Client: A methionine on a strand of nuclear transport factor 2 from Ciliophora catches my eye, because both an arginine and a phenylalanine of my 81-residue minibinder lean on it.

The target is: MADFNSVGLQFVQYYYNQFQVNRAELTNLFTDQSMLSFEGEHFRGTQQIIQKFQSLGMQKISHQIVTHDVQPSSTPGGIIIFVTGLLKMDEDAPMKFTQVFHLNQTPSGSYYVHNTVFRLNLG

The starting binder is: SLEELRRRAERLVEEAYARLPETLSEGDAKLIARGMRFFIKFNPFTGFSASKIEQFVQELKVAFELSDAEADVVRRALSQL

In silico complex, binder last:
């Protein structure tokens, strides 16, 4: 029986590490059916999603995970992940963020992002 | 270039921060300035739209209970991009 908590934590650690050091590698996590919402703007499919990530105007970015919550979703093998954390860009002071992932699983057992929603927490 | 974007973002944020009224707490003013830096870096220099700026300004207005005048300081700074 797969431990959804362990899968979720391993996924977000991988995700944020690749986001920080090699965003092009995240291409492998999305499909043509994936959707990103980034500060309220929607991007559909791998091409649009990676183009958004690569368009961001900072040299350095880092994420510190403060909390994560993981649940099985209603889809077979699906996982919902809720992350709160601190985002730092370049030498700016950090800002709180929230991000949600819905992972689905291929028949071969690989996980991919079906949905993700990202928001800075203002105020 | 990223370096040019950083210099322009710094100037615009500093101008807005200096014009925010003293009725805002220093903590709130710093958070607003920080949010502006993130907004600029999240949206490529040539990709800003009036609707994105207005959405961000309205989010700040709610989060910090800004007056119209305070919100206008942020809007004007971001509209210079």
């Amino acid at each position: 029986m797969a431990d959804f908590n362990s899968v979720g934590l391993q996924f977000v650690q991988y995700y944020y590490n690749q986001f920080q050091v090699n965003r092009a590698e995240l291409t492998n996590l999305f499909t043509d059916q994936s959707m990103l919402s980034f500060e309220g703007e929607h991007f559909r499919g791998t091409q649009q999603i990676i183009q958004k990530f690569q368009s961001l105007g900072m040299q350095k970015i880092s994420h510190q995970i403060v909390t994560h919550d993981v649940q099985p979703s209603s889809t077979p093998g699906g996982i919902i992940i809720f992350v709160t954390g601190l985002l730092k860009m370049d030498e700016d002071a950090p800002m709180k963020f929230t991000q949600v992932f819905h992972l689905n699983q291929t028949p071969s057992g690989s996980y991919y992002v079906h949905n993700t929603v990202f928001r800075l927490n203002l105020g | 270039s990223l370096e040019e974007l950083r210099r322009r973002a710094e100037r615009l944020v500093e101008e807005a921060y200096a014009r925010l009224p003293e009725t805002l707490s220093e903590g709130d003013a710093k958070l607003i300035a920080r949010g502006m830096r993130f907004f600029i870096k999240f949206n490529p220099f040539t990709g800003f739209s009036a609707s994105k700026i207005e959405q961000f300004v309205q989010e700040l207005k709610v989060a910090f209970e800004l007056s119209d005048a305070e919100a206008d300081v942020v809007r004007r700074a971001l509209s210079q991009l």

Consultant: That is target Met95, under binder Arg34 and Phe38 on helix 2. The same helix presents Lys41 and Phe42, while helix 3 meets target Arg119 and Leu122. Every structure and binding effect we discuss is computed, not measured. Each round starts from the best design so far, the parent sequence.

Client: What happens to binding in round 1, with R34M, Q55H and A63V?

Consultant: It likely drops sharply. In the parent sequence, Arg34 rests on target Ala93 and Met95 and hydrogen-bonds to the Pro94 backbone. On helix 3, Gln55 grazes target Glu39 and Arg119, and Ala63 meets target Leu122. The variant cannot be placed reliably, so its contacts offer no explanation. All three substitutions are dropped.

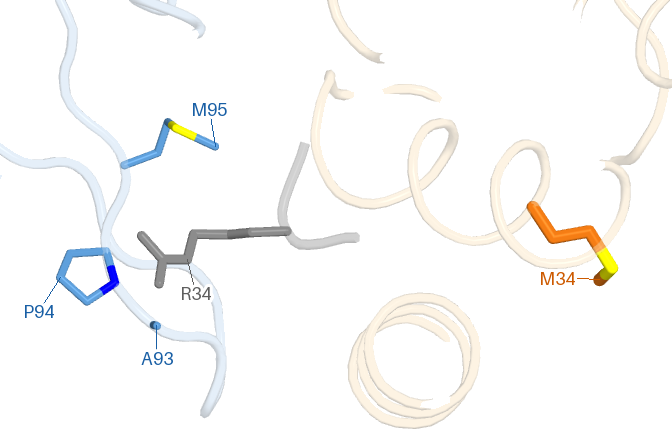
R34M laid onto the parent sequence's pose, with the old side chain gray, the new one orange, and target Ala93, Pro94 and Met95 blue. Throughout, dashed lines are the polar contacts of just the one model drawn; the discussion ignores those that don't recur across predictions.

Client: Tell me plainly whether G35D with E59V helps or harms in round 2.

Consultant: The pair harms predicted binding and is not kept. Gly35 on helix 2 only brushes target Met95, whereas aspartate presses against Met95 and Leu122, possibly an awkward place for a charge. On helix 3, Val59 reaches target Leu122 and escapes the like charge of Glu39, but forfeits the salt bridge to Arg119. Binder Ala63 also loses its contact. Either substitution could be responsible.

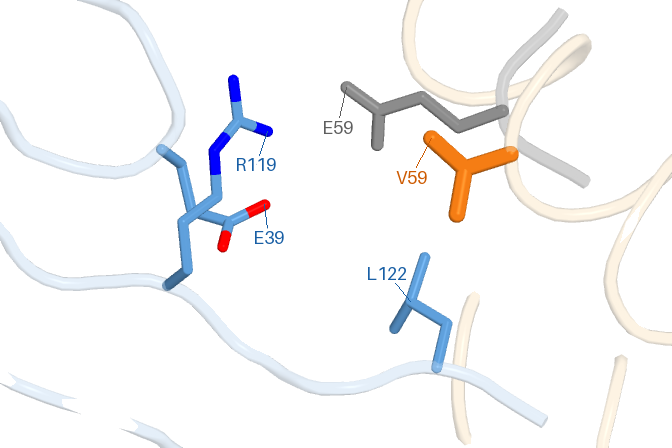
E59V with target Glu39, Arg119 and Leu122.

Client: Classify R34I, R37K and K52R in round 3: enhancing, neutral or detrimental?

Consultant: Strongly detrimental to predicted affinity, so the parent sequence stands. Ile34 still sits on target Ala93 and Met95 but loses the Pro94 hydrogen bond. Nearby, Lys37 turns a faint contact with target Asp92 into a salt bridge, while Arg52 on helix 3 gives up the bridge to target Glu41. Binder Leu2 and Pro44 also leave target Gly57 and Ser55. No single cause is isolated.

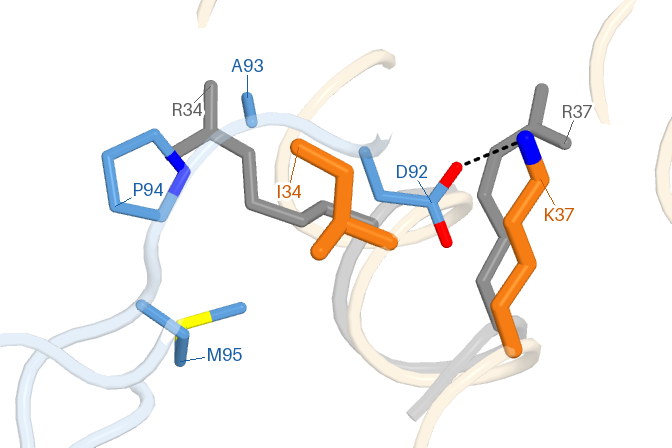
R34I and R37K with target Asp92, Ala93, Pro94 and Met95.

Client: For round 4, is the R34T version a better binder than the parent sequence?

Consultant: Yes, it is predicted to be better, and it becomes the parent sequence. Threonine keeps the packing against target Ala93 and Met95 without the Pro94 hydrogen bond, so that bond appears dispensable. A short side chain may lose less freedom on binding, though the contacts alone do not explain the gain.

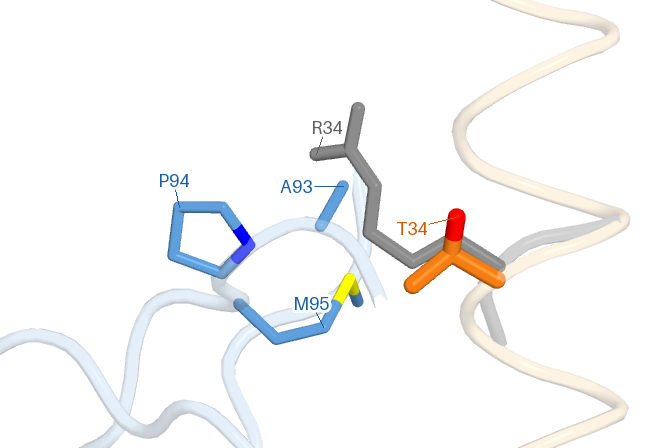
R34T with target Ala93, Pro94 and Met95.

Client: Does L60I in round 5 make the binder less effective?

Consultant: No, it is predicted to be about equally effective. Leu60 on helix 3 lies against target Leu122, which isoleucine hardly reaches. That contact seems to tolerate some loosening. Leucine stays.

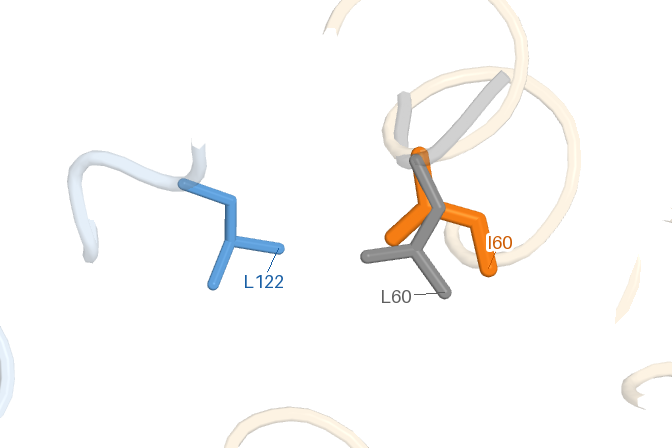
L60I with target Leu122.

Client: In round 6, do P44R and E59F undermine what the parent sequence does well?

Consultant: Yes, they severely undermine predicted binding, and both are discarded. Loop residue Pro44 nestles against target Ser55, Leu56 and Gly57; arginine trades that for a hydrogen bond to target Gln59. Binder Phe59 meets target Leu122 but cannot pair with Arg119. Binder Lys41 also loses its packing and backbone hydrogen bond with target Gly57, and binder Leu60 leaves target Leu122, so the disturbance spreads beyond the substituted positions.

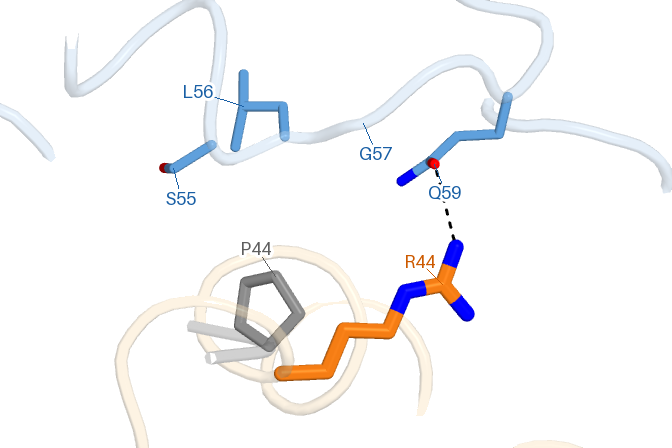
P44R with target Ser55, Leu56, Gly57 and Gln59.

Client: What happens to binding with F38M and F42V in round 7?

Consultant: It likely falls a long way, and neither is kept. Met38 retains target Met89, Met95 and Leu120 but loses Leu87. Val42 holds on to the target's Phe38, Met89 and Lys52 and picks up Leu56, but loses Glu39, Leu87, Phe118 and Leu120. The rings probably fill this largely hydrophobic surface in a way the smaller pair cannot.

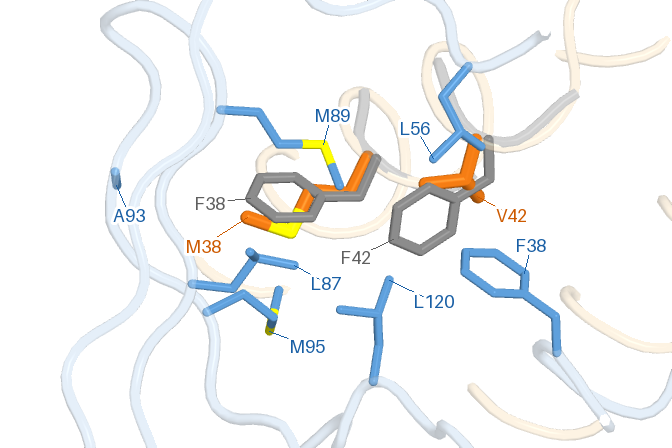
F42V and F38M with target Phe38, Leu56, Leu87, Met89, Met95 and Leu120.

Client: Does F64Q in round 8 help or harm?

Consultant: Neither, really, in the prediction. Phe64 on helix 3 rests on target Gly123, while glutamine instead hydrogen-bonds to the backbone of target Leu122. It looks like an even trade, and the parent sequence is unchanged.

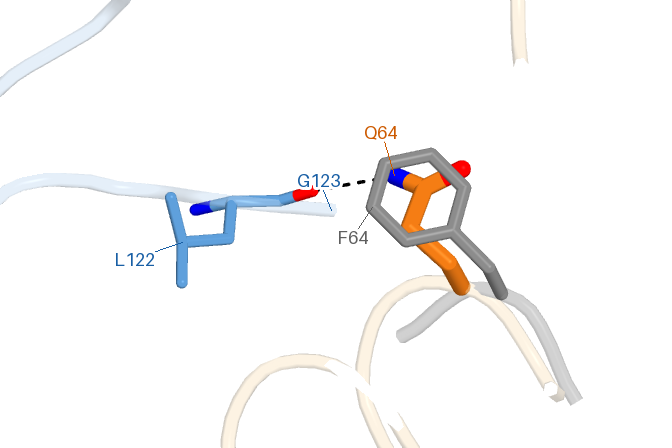
F64Q with target Leu122 and Gly123.

Client: How would you classify V13I in round 9?

Consultant: Neutral for computed affinity. Neither valine nor the slightly larger isoleucine makes lasting contact with the target from this spot on helix 1. Valine stays.

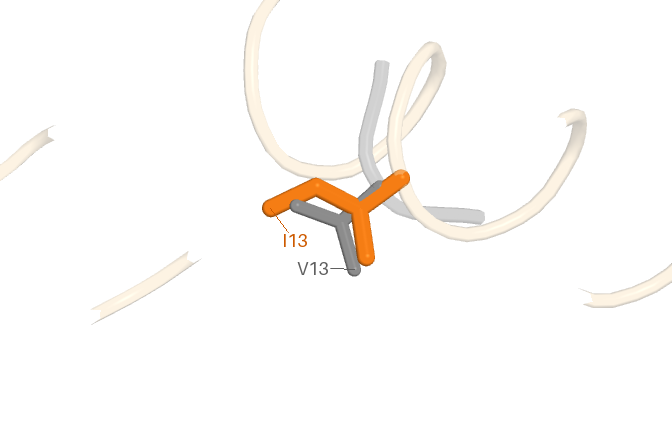
V13I, with no target residue close enough to draw.

Client: Round 10 has L31H and F48I. Is that a better binder than the parent sequence?

Consultant: Yes, it is expected to bind better, and both carry forward. Leu31 on helix 2 only skims target Met95, whereas histidine settles against Met95 and Gly123. Binder Lys41 also gains contact with target Met58. Loop position 48 has no persistent target contact either way. That makes histidine the likelier contributor, but an indirect effect of isoleucine cannot be excluded.

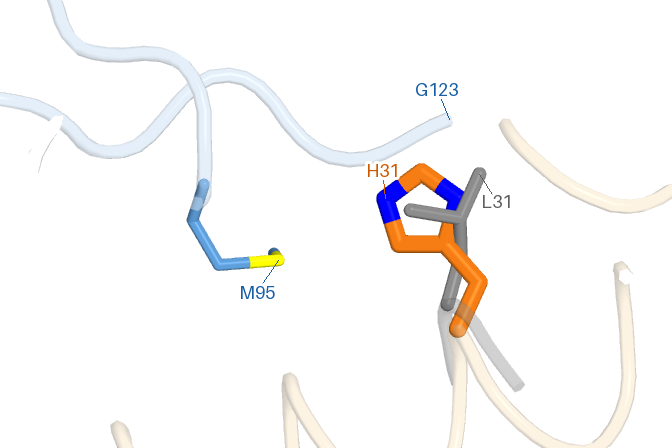
L31H with target Met95 and Gly123.

Client: Does F38L in round 11 render the binder less effective?

Consultant: Yes, it is modelled as less effective, so phenylalanine stays. Leucine touches the same target residues, Leu87, Met89, Met95 and Leu120, but binder Arg37 and Lys41 stop packing against target Asp92 and Gly57, respectively. Being hydrophobic is apparently not enough here: a broad, flat ring may also help seat its neighbours.

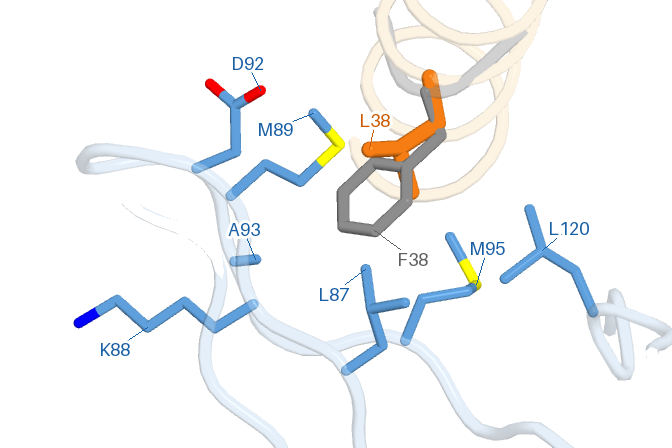
F38L with target Leu87, Met89, Asp92, Met95 and Leu120.

Client: Do R6A, K41W and F45L in round 12 undermine the parent sequence?

Consultant: Yes, predicted binding is far weaker, and none is kept. Trp41 preserves the backbone hydrogen bond with target Gly57 and spreads onto Arg23, Leu56, Gln59 and Ile61, but loses lysine's salt bridges to target Asp90 and Asp92. Binder Arg6 on helix 1 and Phe45 in the loop have only marginal contacts to lose. Elsewhere, gains such as a bridge from binder Arg37 to target Asp92 come with lost packing at binder His31, Thr34 and Phe42. The missing lysine charge is a plausible cause, though not an isolated one.

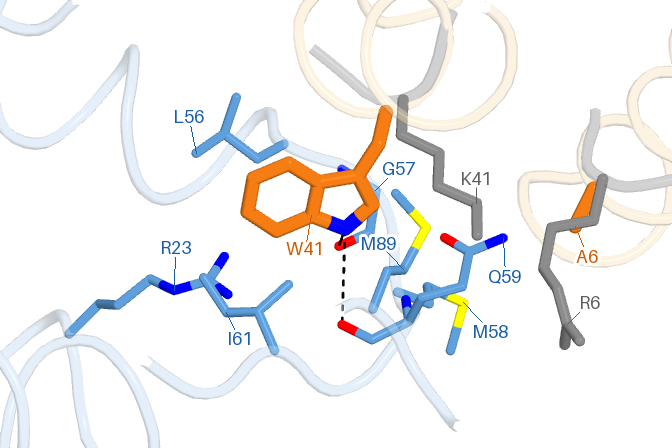
K41W and R6A with target Arg23, Leu56, Gly57, Met58, Gln59, Ile61 and Met89.

Client: What happens to binding in round 13, with P21K, F38Y and F64Q?

Consultant: It likely goes up, and all three join the parent sequence. Tyr38 keeps the ring's packing and adds hydrogen bonds to the target backbone at Leu87, Met89 and Ala93. Gln64 again swaps target Gly123 for a bond to the Leu122 backbone, and binder His31 does likewise. Position 21 on helix 1 stays out of contact. Since F64Q alone is neutral in round 8, the tyrosine hydroxyl is my leading explanation, but that is an inference.

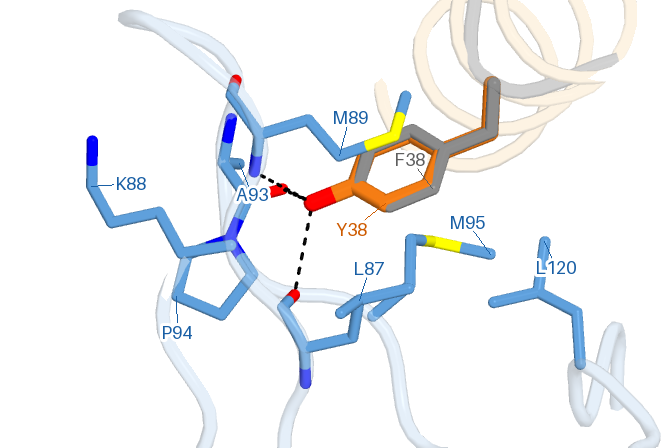
F38Y with target Leu87, Met89, Ala93, Met95 and Leu120.

Client: Tell me plainly whether F45Q helps or harms in round 14.

Consultant: Neither, as far as predicted binding goes. Neither side chain holds a contact from this loop position. Neighbouring Pro44 gains packing against target Gly57 without evident benefit, and the substitution is not adopted.

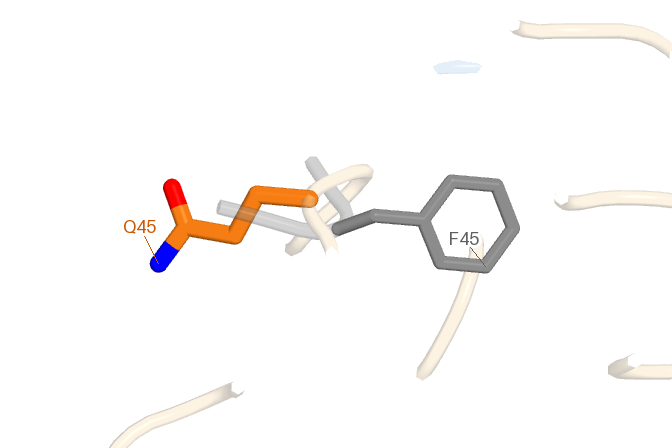
F45Q, with no target residue near enough to show.

Client: Are S51Q and E70Q in round 15 enhancing, neutral or detrimental?

Consultant: Neutral for predicted affinity. Position 51 on helix 3 and position 70 on helix 4 do not engage the target before or after. The parent sequence stands.

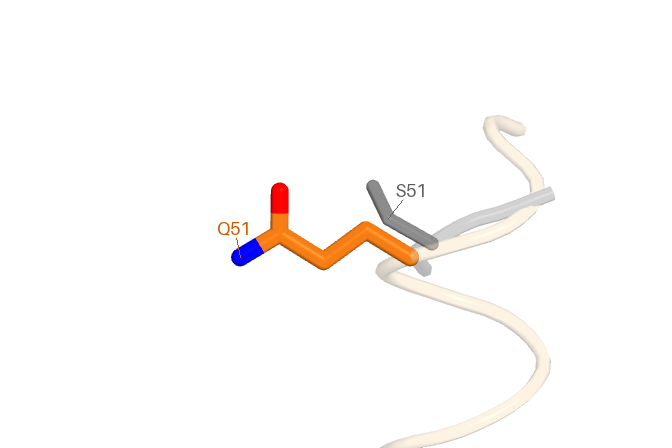
S51Q, with no target residue within drawing range.

Client: Is the round 16 version, with E14R, H31R and Y38M, a better binder?

Consultant: No, it is predicted to be poorer and is set aside. Met38 keeps tyrosine's hydrophobic partners but lacks its hydrogen bonds. Arg31 merely grazes target Met95 and Leu122, losing histidine's packing and its bond to the target backbone. Position 14 on helix 1 remains off the interface. The losses at either 31 or 38 could account for the decline.

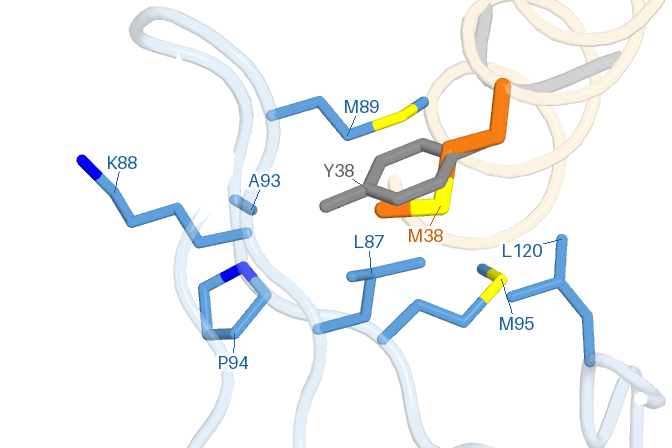
Y38M with target Leu87, Met89, Ala93, Met95 and Leu120.

Client: Do A18R and F45Q in round 17 make the binder less effective?

Consultant: No, it is expected to be about equally effective. Neither position 18 on helix 1 nor loop position 45 keeps a target contact, with old or new side chains. Neither substitution is retained.

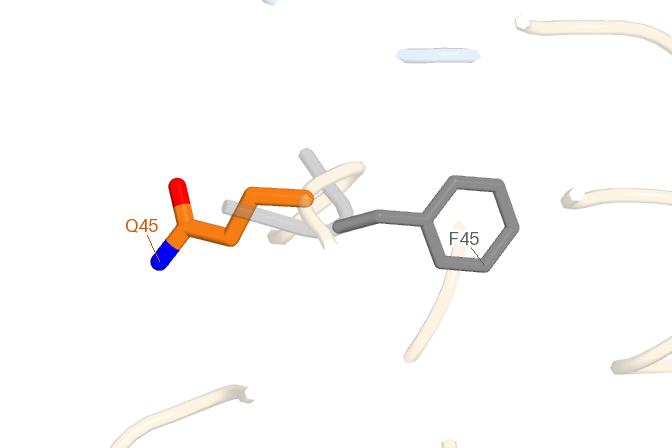
F45Q in this variant, with no target residue close enough to appear.

Client: In round 18, do H31S, K41Q and N43I undermine what the parent sequence does well?

Consultant: Yes, predicted binding suffers greatly, and they are rejected. In the parent sequence, His31 engages target Met95 and Leu122, Lys41 bridges to target Asp90 and Asp92, and loop residue Asn43 brushes target Lys52. Serine is much shorter than histidine, and glutamine cannot form salt bridges. With no dependable placement for the variant, though, those reasons remain conjecture.

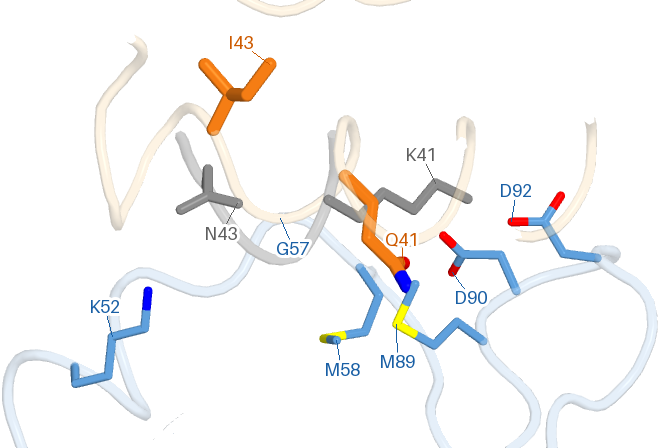
K41Q and N43I laid onto the parent sequence's pose, with target Lys52, Gly57, Met58, Met89, Asp90 and Asp92.

Client: Which design comes out best overall?

Consultant: The one from round 13, carrying P21K, L31H, R34T, F38Y, F48I and F64Q. It is predicted to bind far better than the start, and its interface is modelled with confidence.

Its sequence is: SLEELRRRAERLVEEAYARLKETLSEGDAKHIATGMRYFIKFNPFTGISASKIEQFVQELKVAQELSDAEADVVRRALSQL

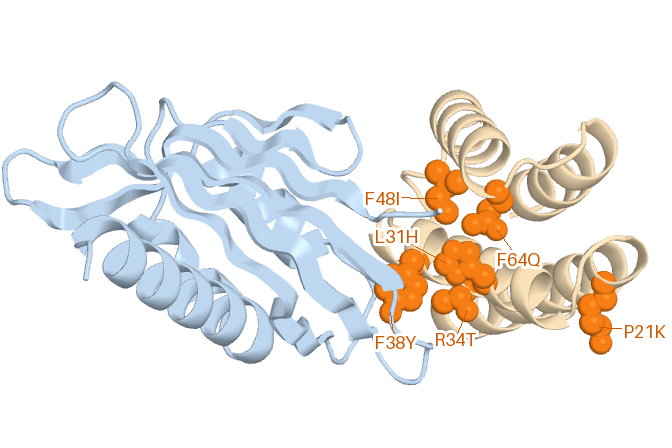
The whole final complex, with the target pale blue, the binder pale orange and the side chains that differ from the start as orange spheres.

Client: So what does this target want from a binder?

Consultant: The predictions favor aromatic rings on helix 2, over the hydrophobic patch around target Leu87, Met89 and Leu120. That means phenylalanine at binder position 42 and tyrosine at 38, where a hydroxyl can reach the target backbone. Around them, they favor threonine at 34 and histidine at 31 against target Met95, and lysine at 41 facing target Asp90 and Asp92. The best design also keeps Pro44 in the loop, and salt bridges from binder Lys52 and Glu59 to target Glu41 and Arg119.

They disfavor leucine at 38, along with combinations that remove the rings, the proline or those charges, or that put aspartate at 35. Touching more target residues does not by itself improve predicted binding. Among these preferences, only threonine over arginine at 34 and phenylalanine over leucine at 38 rest on single substitutions. Positions 13, 18, 45, 51, 60, 64 and 70 each accept a substitution with little predicted effect.